The binder covers a mostly helical surface of a bacterial CBS domain-containing protein, where hydrophobic patches lie among charged side chains.

Target: MMADTKSVAPDTSIAAALALMRPGGVRHLAVLDGSDFRGVVSNGDYRRLLERTPPDERMPKLAEMTVAQIMTPRESLVTARPNISLALAARLMIAKRIACLPIMDRFGRLVGLLDQKDVVAALLETLERKAPHQHNGKGMLSRR

Starting binder, a two-helix minibinder: SKSEKKAVKKIVKKFVKKAKKKVKKYKKAFKKDGSEEELEEVIEIVEEVLELLEQIYDQWEEDAEVVYEAMEEAQ

The predicted pose of the binder on its target:
Amino acid sequence: MMADTKSVAPDTSIAAALALMRPGGVRHLAVLDGSDFRGVVSNGDYRRLLERTPPDERMPKLAEMTVAQIMTPRESLVTARPNISLALAARLMIAKRIACLPIMDRFGRLVGLLDQKDVVAALLETLERKAPHQHNGKGMLSRR
Amino acid sequence: SKSEKKAVKKIVKKFVKKAKKKVKKYKKAFKKDGSEEELEEVIEIVEEVLELLEQIYDQWEEDAEVVYEAMEEAQ
């Protein structure tokens, strides 16, 4: 169900990867070497690069660096199995202050990236199914 | 591209705004229905995730603007 994960190769330039993360695009990119999940690149990785790079050196680095050089490596990521509950996923995101939760199968393969927007949408759907609002038609139907 | 950036800002802000309105609506309905306690934890989680989403989005926009400007100067 966590479909449409965008991915890039480790040697993809950070300039090219940034184009995929434009406003309206994805916020996180999986870094895959073939089927081997290597890490995630996000806006935070760009911010950290800029913070430690003098202004006059920033453009050369953007032109020359690869996603593998700035990404959050797999070993540093908080990940979850596909059967994680939405509530637990949300709690992890809040507790760890993360926007993205890689979902990994038992073989260590990436199944998808779950982001905060996906979690909010799914939790809202749960509340909507339980809300009396769908039974608000009782008032309208009782007038028939 | 600048126009494109502004359009995307609007979309994300609309999503958060709509989500917050839904949370208020459901919270009120659950109170009226008497199921508030049962679902309060889920509502609180949603409220907290929405706050985190706003923080990350604002930071992302700030960071992206600097990077995009640097990219434009290279061209």

All structures and outcomes here are computed, with no experimental test. Each round mutates the template, the best binder so far.

## Round 1

Problem: Binder Val8 touches target Pro23, while Ala70 has no steady partner. Label Val8→Ile with Ala70→Val a predicted gain, loss or neutral for binding.

Solution: Neutral, so the template stays. Ile8 keeps Pro23 and Val70 reaches target Met59 and Leu62, but binder Met71 loses Leu62, perhaps cancelling any benefit.

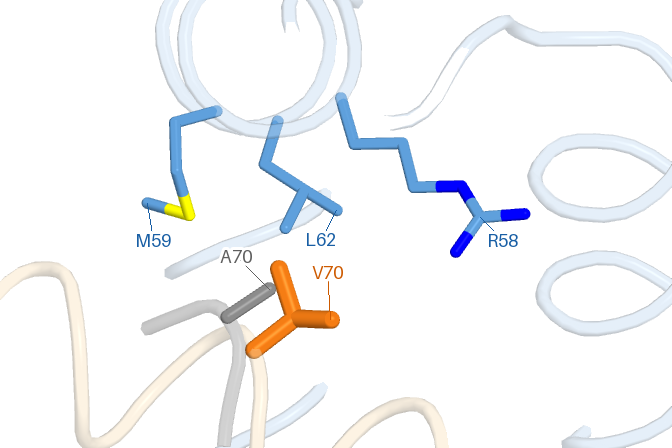
Ala70→Val near target Arg58, Met59 and Leu62, with the old side chain gray, the new orange and target residues blue. The close-ups each come from a single predicted structure, whose polar contacts are dashed; the discussion ignores those that don't recur across predictions.

## Round 2

Problem: Binder Glu4 grazes target Arg22. Is Glu4→Leu bad news for predicted binding?

Solution: Neither good nor bad, and the template stays. Leucine finds no steady partner, suggesting this position contributes little.

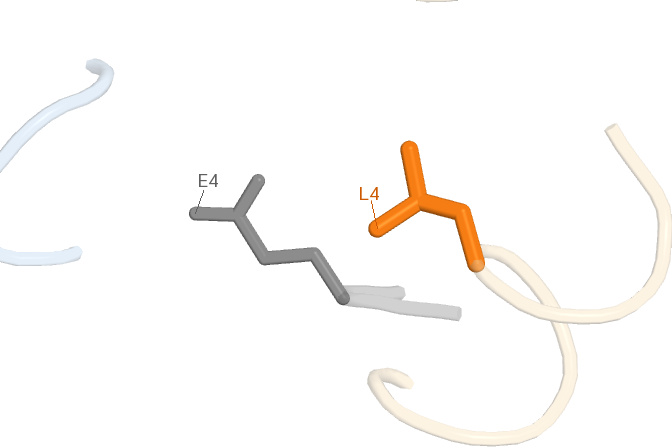
Glu4→Leu, with the old binder overlaid on the new pose and no target residue close enough to draw.

## Round 3

Problem: Binder Val8 touches target Pro23, Phe15 lies against Lys117 and Val120, and Ala70 lacks a partner. Which is predicted to bind more tightly, the template or Val8→Ser, Phe15→Lys and Ala70→Gly together?

Solution: The template. The variant cannot be placed reliably. Lost hydrophobic surface, repulsion from target Lys117 or a glycine-loosened helix could each contribute.

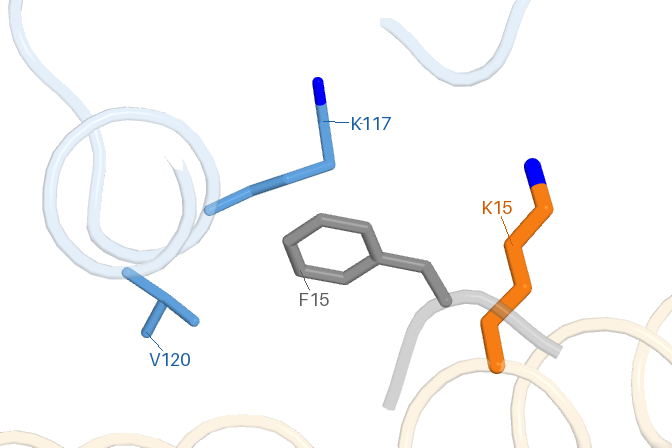
Phe15→Lys near target Lys117 and Val120.

## Round 4

Problem: Binder Glu4 grazes target Arg22, Ala29 meets Pro132, and Leu52 meets Arg97 and Gln116. Are Glu4→His, Ala29→Ser and Leu52→Asp together predicted to strengthen binding?

Solution: No, it appears comparable, and the template stays. His4 has no partner, Ser29 brushes Pro132, and Asp52 only skims target Ile94 and Gln116. Binder Leu53 gains target Lys117, possibly compensating.

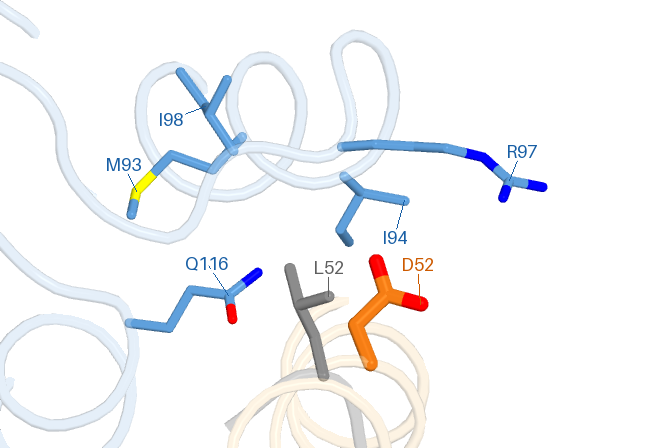
Leu52→Asp near target Ile94, Arg97 and Gln116.

## Round 5

Problem: Binder Ser1, at the chain's tip, brushes target Arg22. Suppose Ser1→Phe is introduced: what happens to predicted binding?

Solution: Probably little, so the template stays. The ring makes no lasting contact and presumably remains exposed.

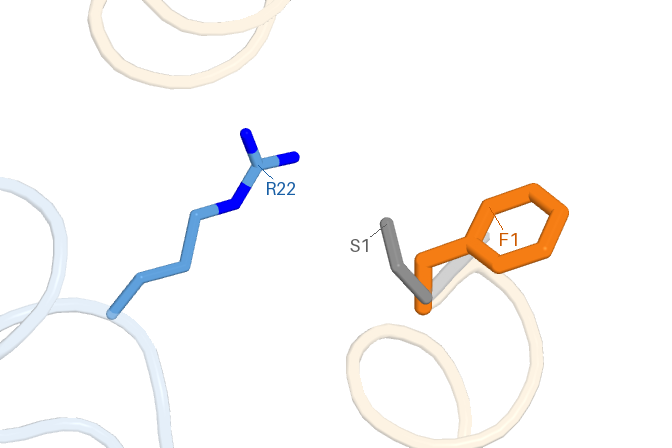
Ser1→Phe near target Arg22.

## Round 6

Problem: Binder Val66, in the second helix, just reaches target Leu50. Is Val66→Phe a predicted gain, loss or neutral?

Solution: A gain, and the new template. Phe66 lies against target Arg47, Leu50 and Glu51, probably covering the leucine and its charged neighbors' hydrocarbon stems. Binder Glu4, Leu52 and Asp63 also gain target Pro23, Met93 and Gly44, respectively.

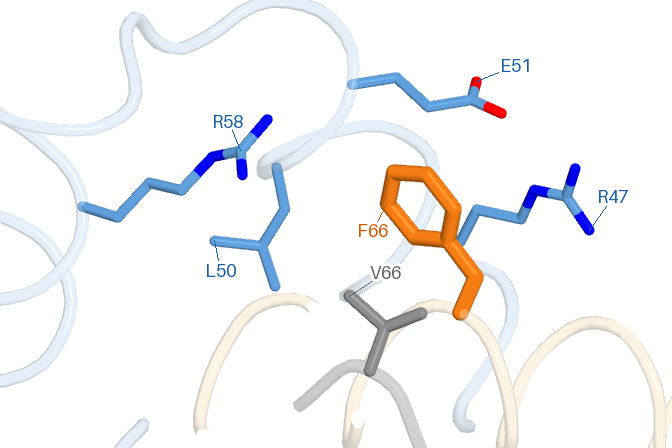
Val66→Phe near target Arg47, Leu50 and Glu51.

## Round 7

Problem: Binder Tyr26 covers target Leu124, Leu127, Glu128 and Ala131, Gln55 hydrogen-bonds to Arg97, and Phe66 covers Arg47, Leu50 and Glu51. Are Tyr26→Asn, Gln55→Ile and Phe66→Tyr together bad news?

Solution: Yes, predicted binding is far weaker, with no dependable pose, and the template stays. Asparagine offers little hydrophobic cover, isoleucine's side chain cannot hydrogen-bond, and tyrosine adds a hydroxyl. Their effects cannot be separated.

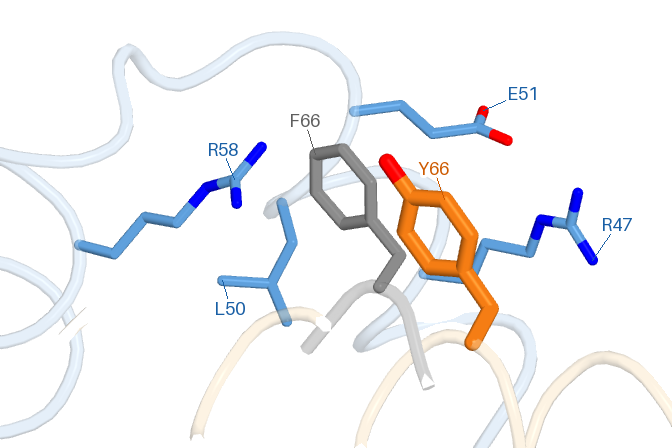
Phe66→Tyr near target Arg47, Leu50 and Glu51.

## Round 8

Problem: Binder Glu41 forms a salt bridge with target Arg91. Which should bind more tightly, Glu41→Tyr or the template?

Solution: The template is predicted to. Tyr41 only grazes Arg91, and binder Ile45 loses that arginine too, while Glu4 and Tyr26 lose target Pro23 and Leu124. The missing charge pair is the likely cause.

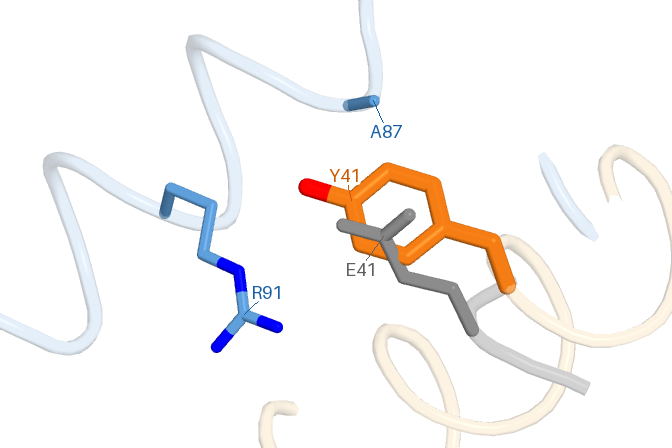
Glu41→Tyr near target Ala87 and Arg91.

## Round 9

Problem: Binder Asp33 touches target Pro132, Glu41 pairs with Arg91, and Asp63 pairs with Arg47 while touching Asn43 and Gly44. Are Asp33→Glu, Glu41→Val and Asp63→Ala together predicted to strengthen binding?

Solution: No, it appears weaker, and the template stays. Glu33 keeps Pro132, Val41 skims Arg91, and Ala63 touches only Arg47. Losing the salt bridges probably matters, though neither is tested alone here.

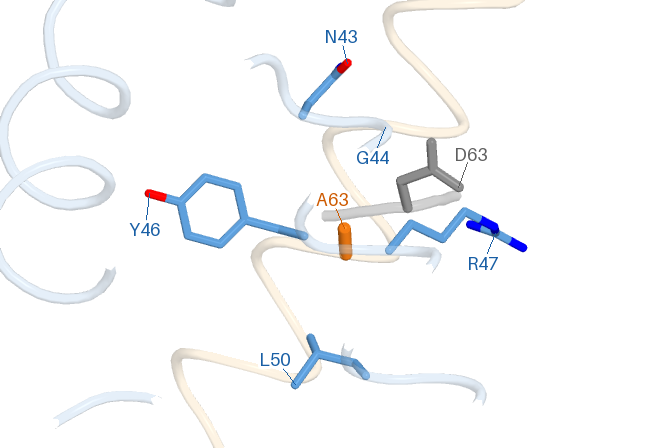
Asp63→Ala near target Asn43, Gly44 and Arg47.

## Round 10

Problem: Binder Lys22 touches target Leu124, Val49 nestles among Ala90, Ile94, Gln116 and Val120, and Phe66 covers Arg47, Leu50 and Glu51. What would Lys22→Tyr, Val49→Tyr and Phe66→Asp together do?

Solution: Predicted binding weakens greatly, no credible pose emerges, and the template stays. Tyr49 may overfill its pocket, and Asp66 would put charge near target Leu50 and Glu51, but no single culprit is established.

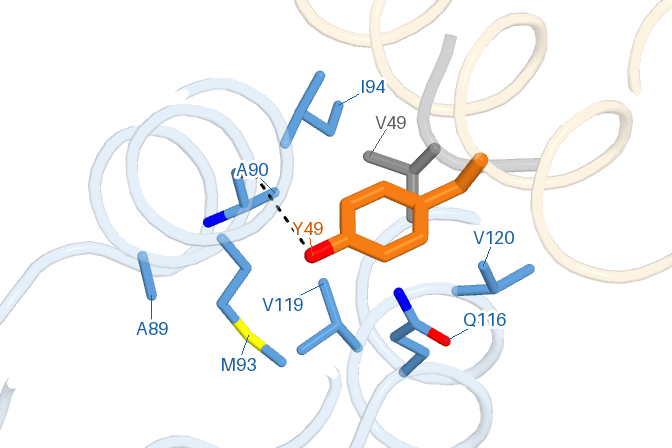
Val49→Tyr near target Ala90, Ile94, Gln116 and Val120.

## Round 11

Problem: Binder Val46 rests against target Leu123. Label Val46→Thr a predicted gain, loss or neutral.

Solution: Neutral, so the template stays. Threonine keeps Leu123, probably because it shares valine's branched shape, although binder Lys22 and Tyr26 lose target Leu124.

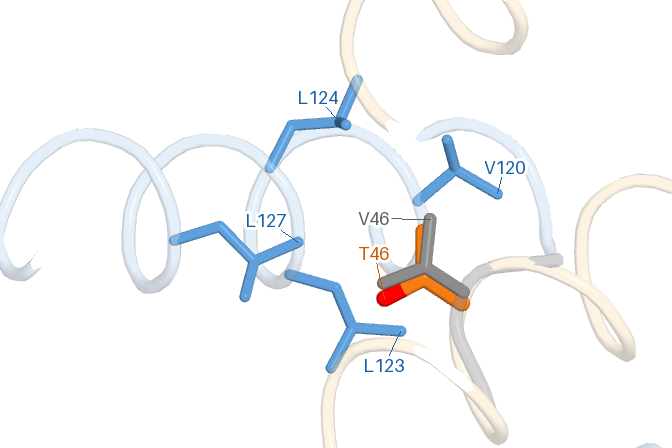
Val46→Thr near target Val120, Leu123, Leu124 and Leu127.

## Round 12

Problem: Binder Val67 touches target Leu18, Tyr46, Arg47 and Leu50, while Tyr68 meets Arg22 and Pro23 and hydrogen-bonds to Arg22's backbone. Are Val67→Ile and Tyr68→Glu together bad news for predicted binding?

Solution: No, good news, and both enter the template. Ile67 trades Arg47 for target Asn43, and Glu68 forms a salt bridge with Arg22. Binder Ala70 gains target Leu50 and a backbone hydrogen bond to Arg58, which Ala74 now touches. Fuller packing, the charge pair or both could be responsible.

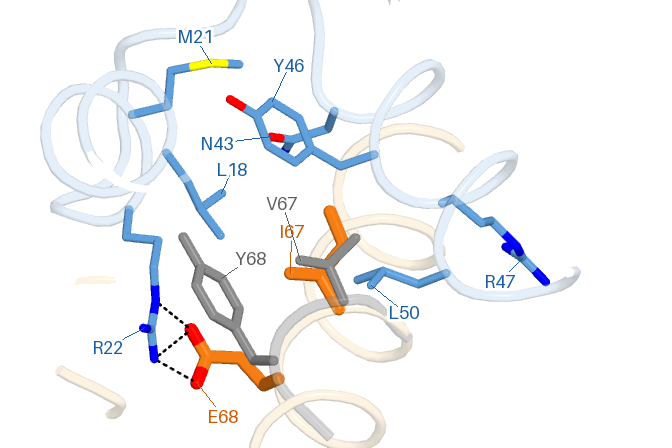
Val67→Ile and Tyr68→Glu near target Leu18, Arg22, Asn43, Tyr46 and Leu50.

## Round 13

Problem: Binder Val8 now sits against target Gly24 and Gly25. Which is predicted to bind more tightly, Val8→Phe or the template?

Solution: The template, by far. The pose shifts, leaving Phe8 without a partner. Binder Phe15 loses target Lys117 and Val120, and Lys22 loses Leu124; new contacts, including binder Glu41 pairing with target Lys130, do not compensate. Since isoleucine was tolerated earlier, the ring is probably too bulky for this loop.

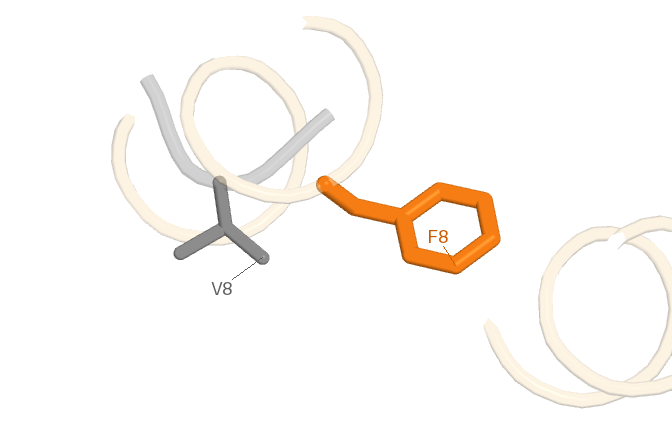
Val8→Phe, with the old binder overlaid on the new pose and no target residue near enough to show.

## Round 14

Problem: Binder Glu62 lightly touches target Arg47. Is Glu62→Lys predicted to bind more strongly?

Solution: No, it appears comparable, and the template stays. Lys62 makes a backbone hydrogen bond with Arg47. The charge here seems unimportant, perhaps because binder Asp63 already pairs with that arginine.

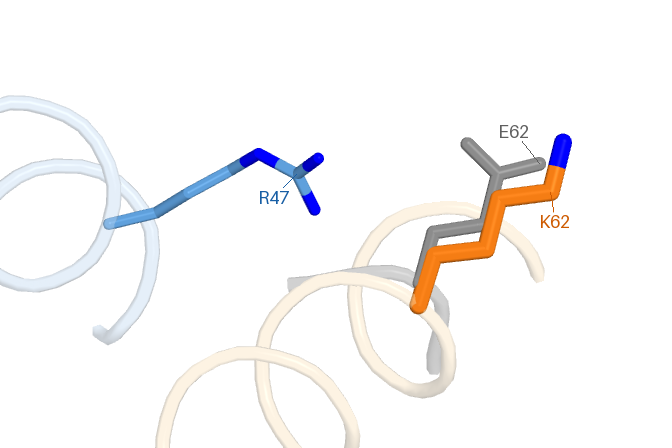
Glu62→Lys near target Arg47.

## Round 15

Problem: Binder Glu36, in the loop, has no partner, Ile56 touches target Ala99, and Ala74 meets Arg58 and Met59. Suppose Glu36→Asp, Ile56→Asp and Ala74→Gly are introduced: what happens?

Solution: Predicted binding improves, and all three enter the template. Asp36 remains unpartnered, Asp56 hydrogen-bonds to target Gln116, and Gly74 skims Pro55 and Met59. The new hydrogen bond is a plausible reason, but it is not isolated.

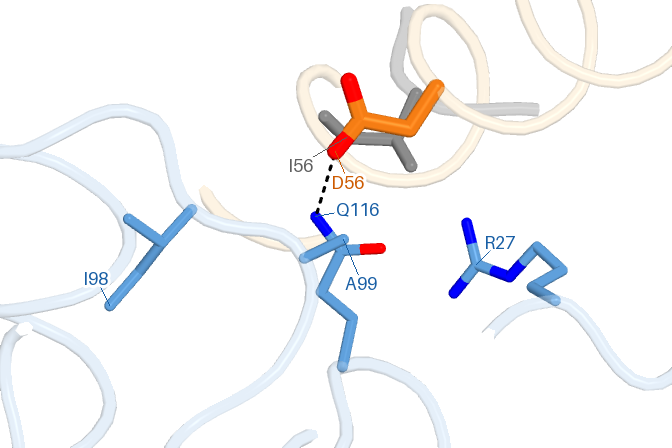
Ile56→Asp near target Arg27, Ala99 and Gln116.

## Round 16

Problem: Binder Ala19 grazes target Val120 and Leu124, Glu41 pairs with Arg91, and Met71 touches Leu18 and Leu62. Are Ala19→Lys, Glu41→Arg and Met71→Phe together a predicted gain, loss or neutral?

Solution: A loss, so the template stays. Lys19 leans on Val120 and Leu124, binder Lys22 loses Leu124, and Phe71 trades Leu18 for target Met59. Arg41 sits near the like-charged Arg91, a likely contributor, since every variant lacking Glu41 fares worse.

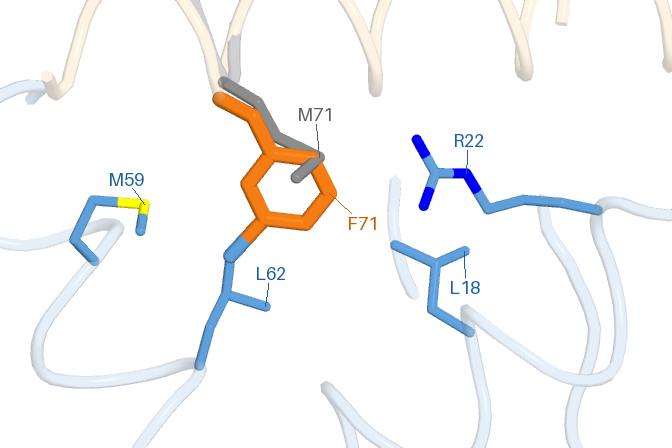
Met71→Phe near target Leu18, Met59 and Leu62.

## Round 17

Problem: Binder Glu4 touches target Pro23, and Leu52 meets Met93 and Arg97. Are Glu4→Ile and Leu52→Val together bad news for predicted binding?

Solution: Neither good nor bad, and the template stays. Ile4 meets target Gly24, Val52 keeps only Arg97, and binder Ala70 loses its hydrogen bond to target Arg58. These contacts appear dispensable.

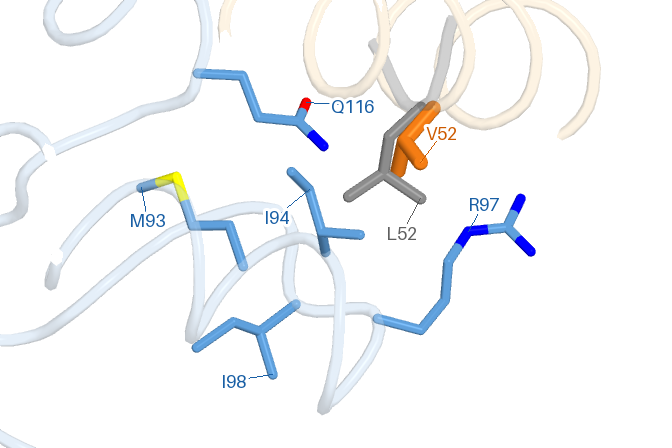
Leu52→Val near target Met93 and Arg97.

## What this target wants

The best design comes from round 15 and carries Glu36→Asp, Ile56→Asp, Val66→Phe, Val67→Ile, Tyr68→Glu and Ala74→Gly. It is predicted to bind far better than the start, with a confidently modelled interface.

Final binder: SKSEKKAVKKIVKKFVKKAKKKVKKYKKAFKKDGSDEELEEVIEIVEEVLELLEQDYDQWEEDAEFIEEAMEEGQ

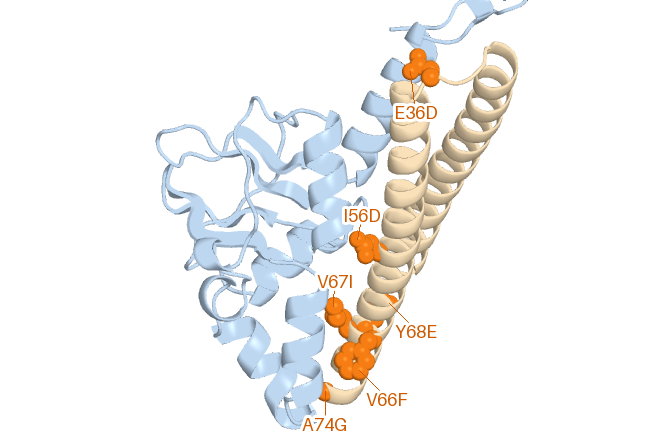
The final complex, with the target pale blue, the binder pale orange and side chains changed from the start as orange spheres.

The predictions favor hydrophobic cover in two regions. Binder Phe15, Tyr26, Val42, Val46 and Val49 line the target helix bearing Val120, Leu123, Leu124 and Leu127. Binder Phe66, Ile67 and Met71 cover the patch around target Leu18, Leu50 and Leu62, with phenylalanine at 66 the only gain traced to a single mutation.

They also favor acidic side chains at binder 41 and, less certainly, 63, facing target Arg91 and Arg47. Binder Gln55 and Asp56 supply hydrogen bonds to target Arg97 and Gln116. Binder Glu68 arrives with a gain, but its salt bridge is not evident in the final model.

Binder positions 1, 4, 52 and 62 appear tolerant. The predictions argue against a bulky ring at 8 and against removing the acid at 41. From combined mutations only, they also caution against enlarging Val49 or giving up the rings at 15, 26 and 66.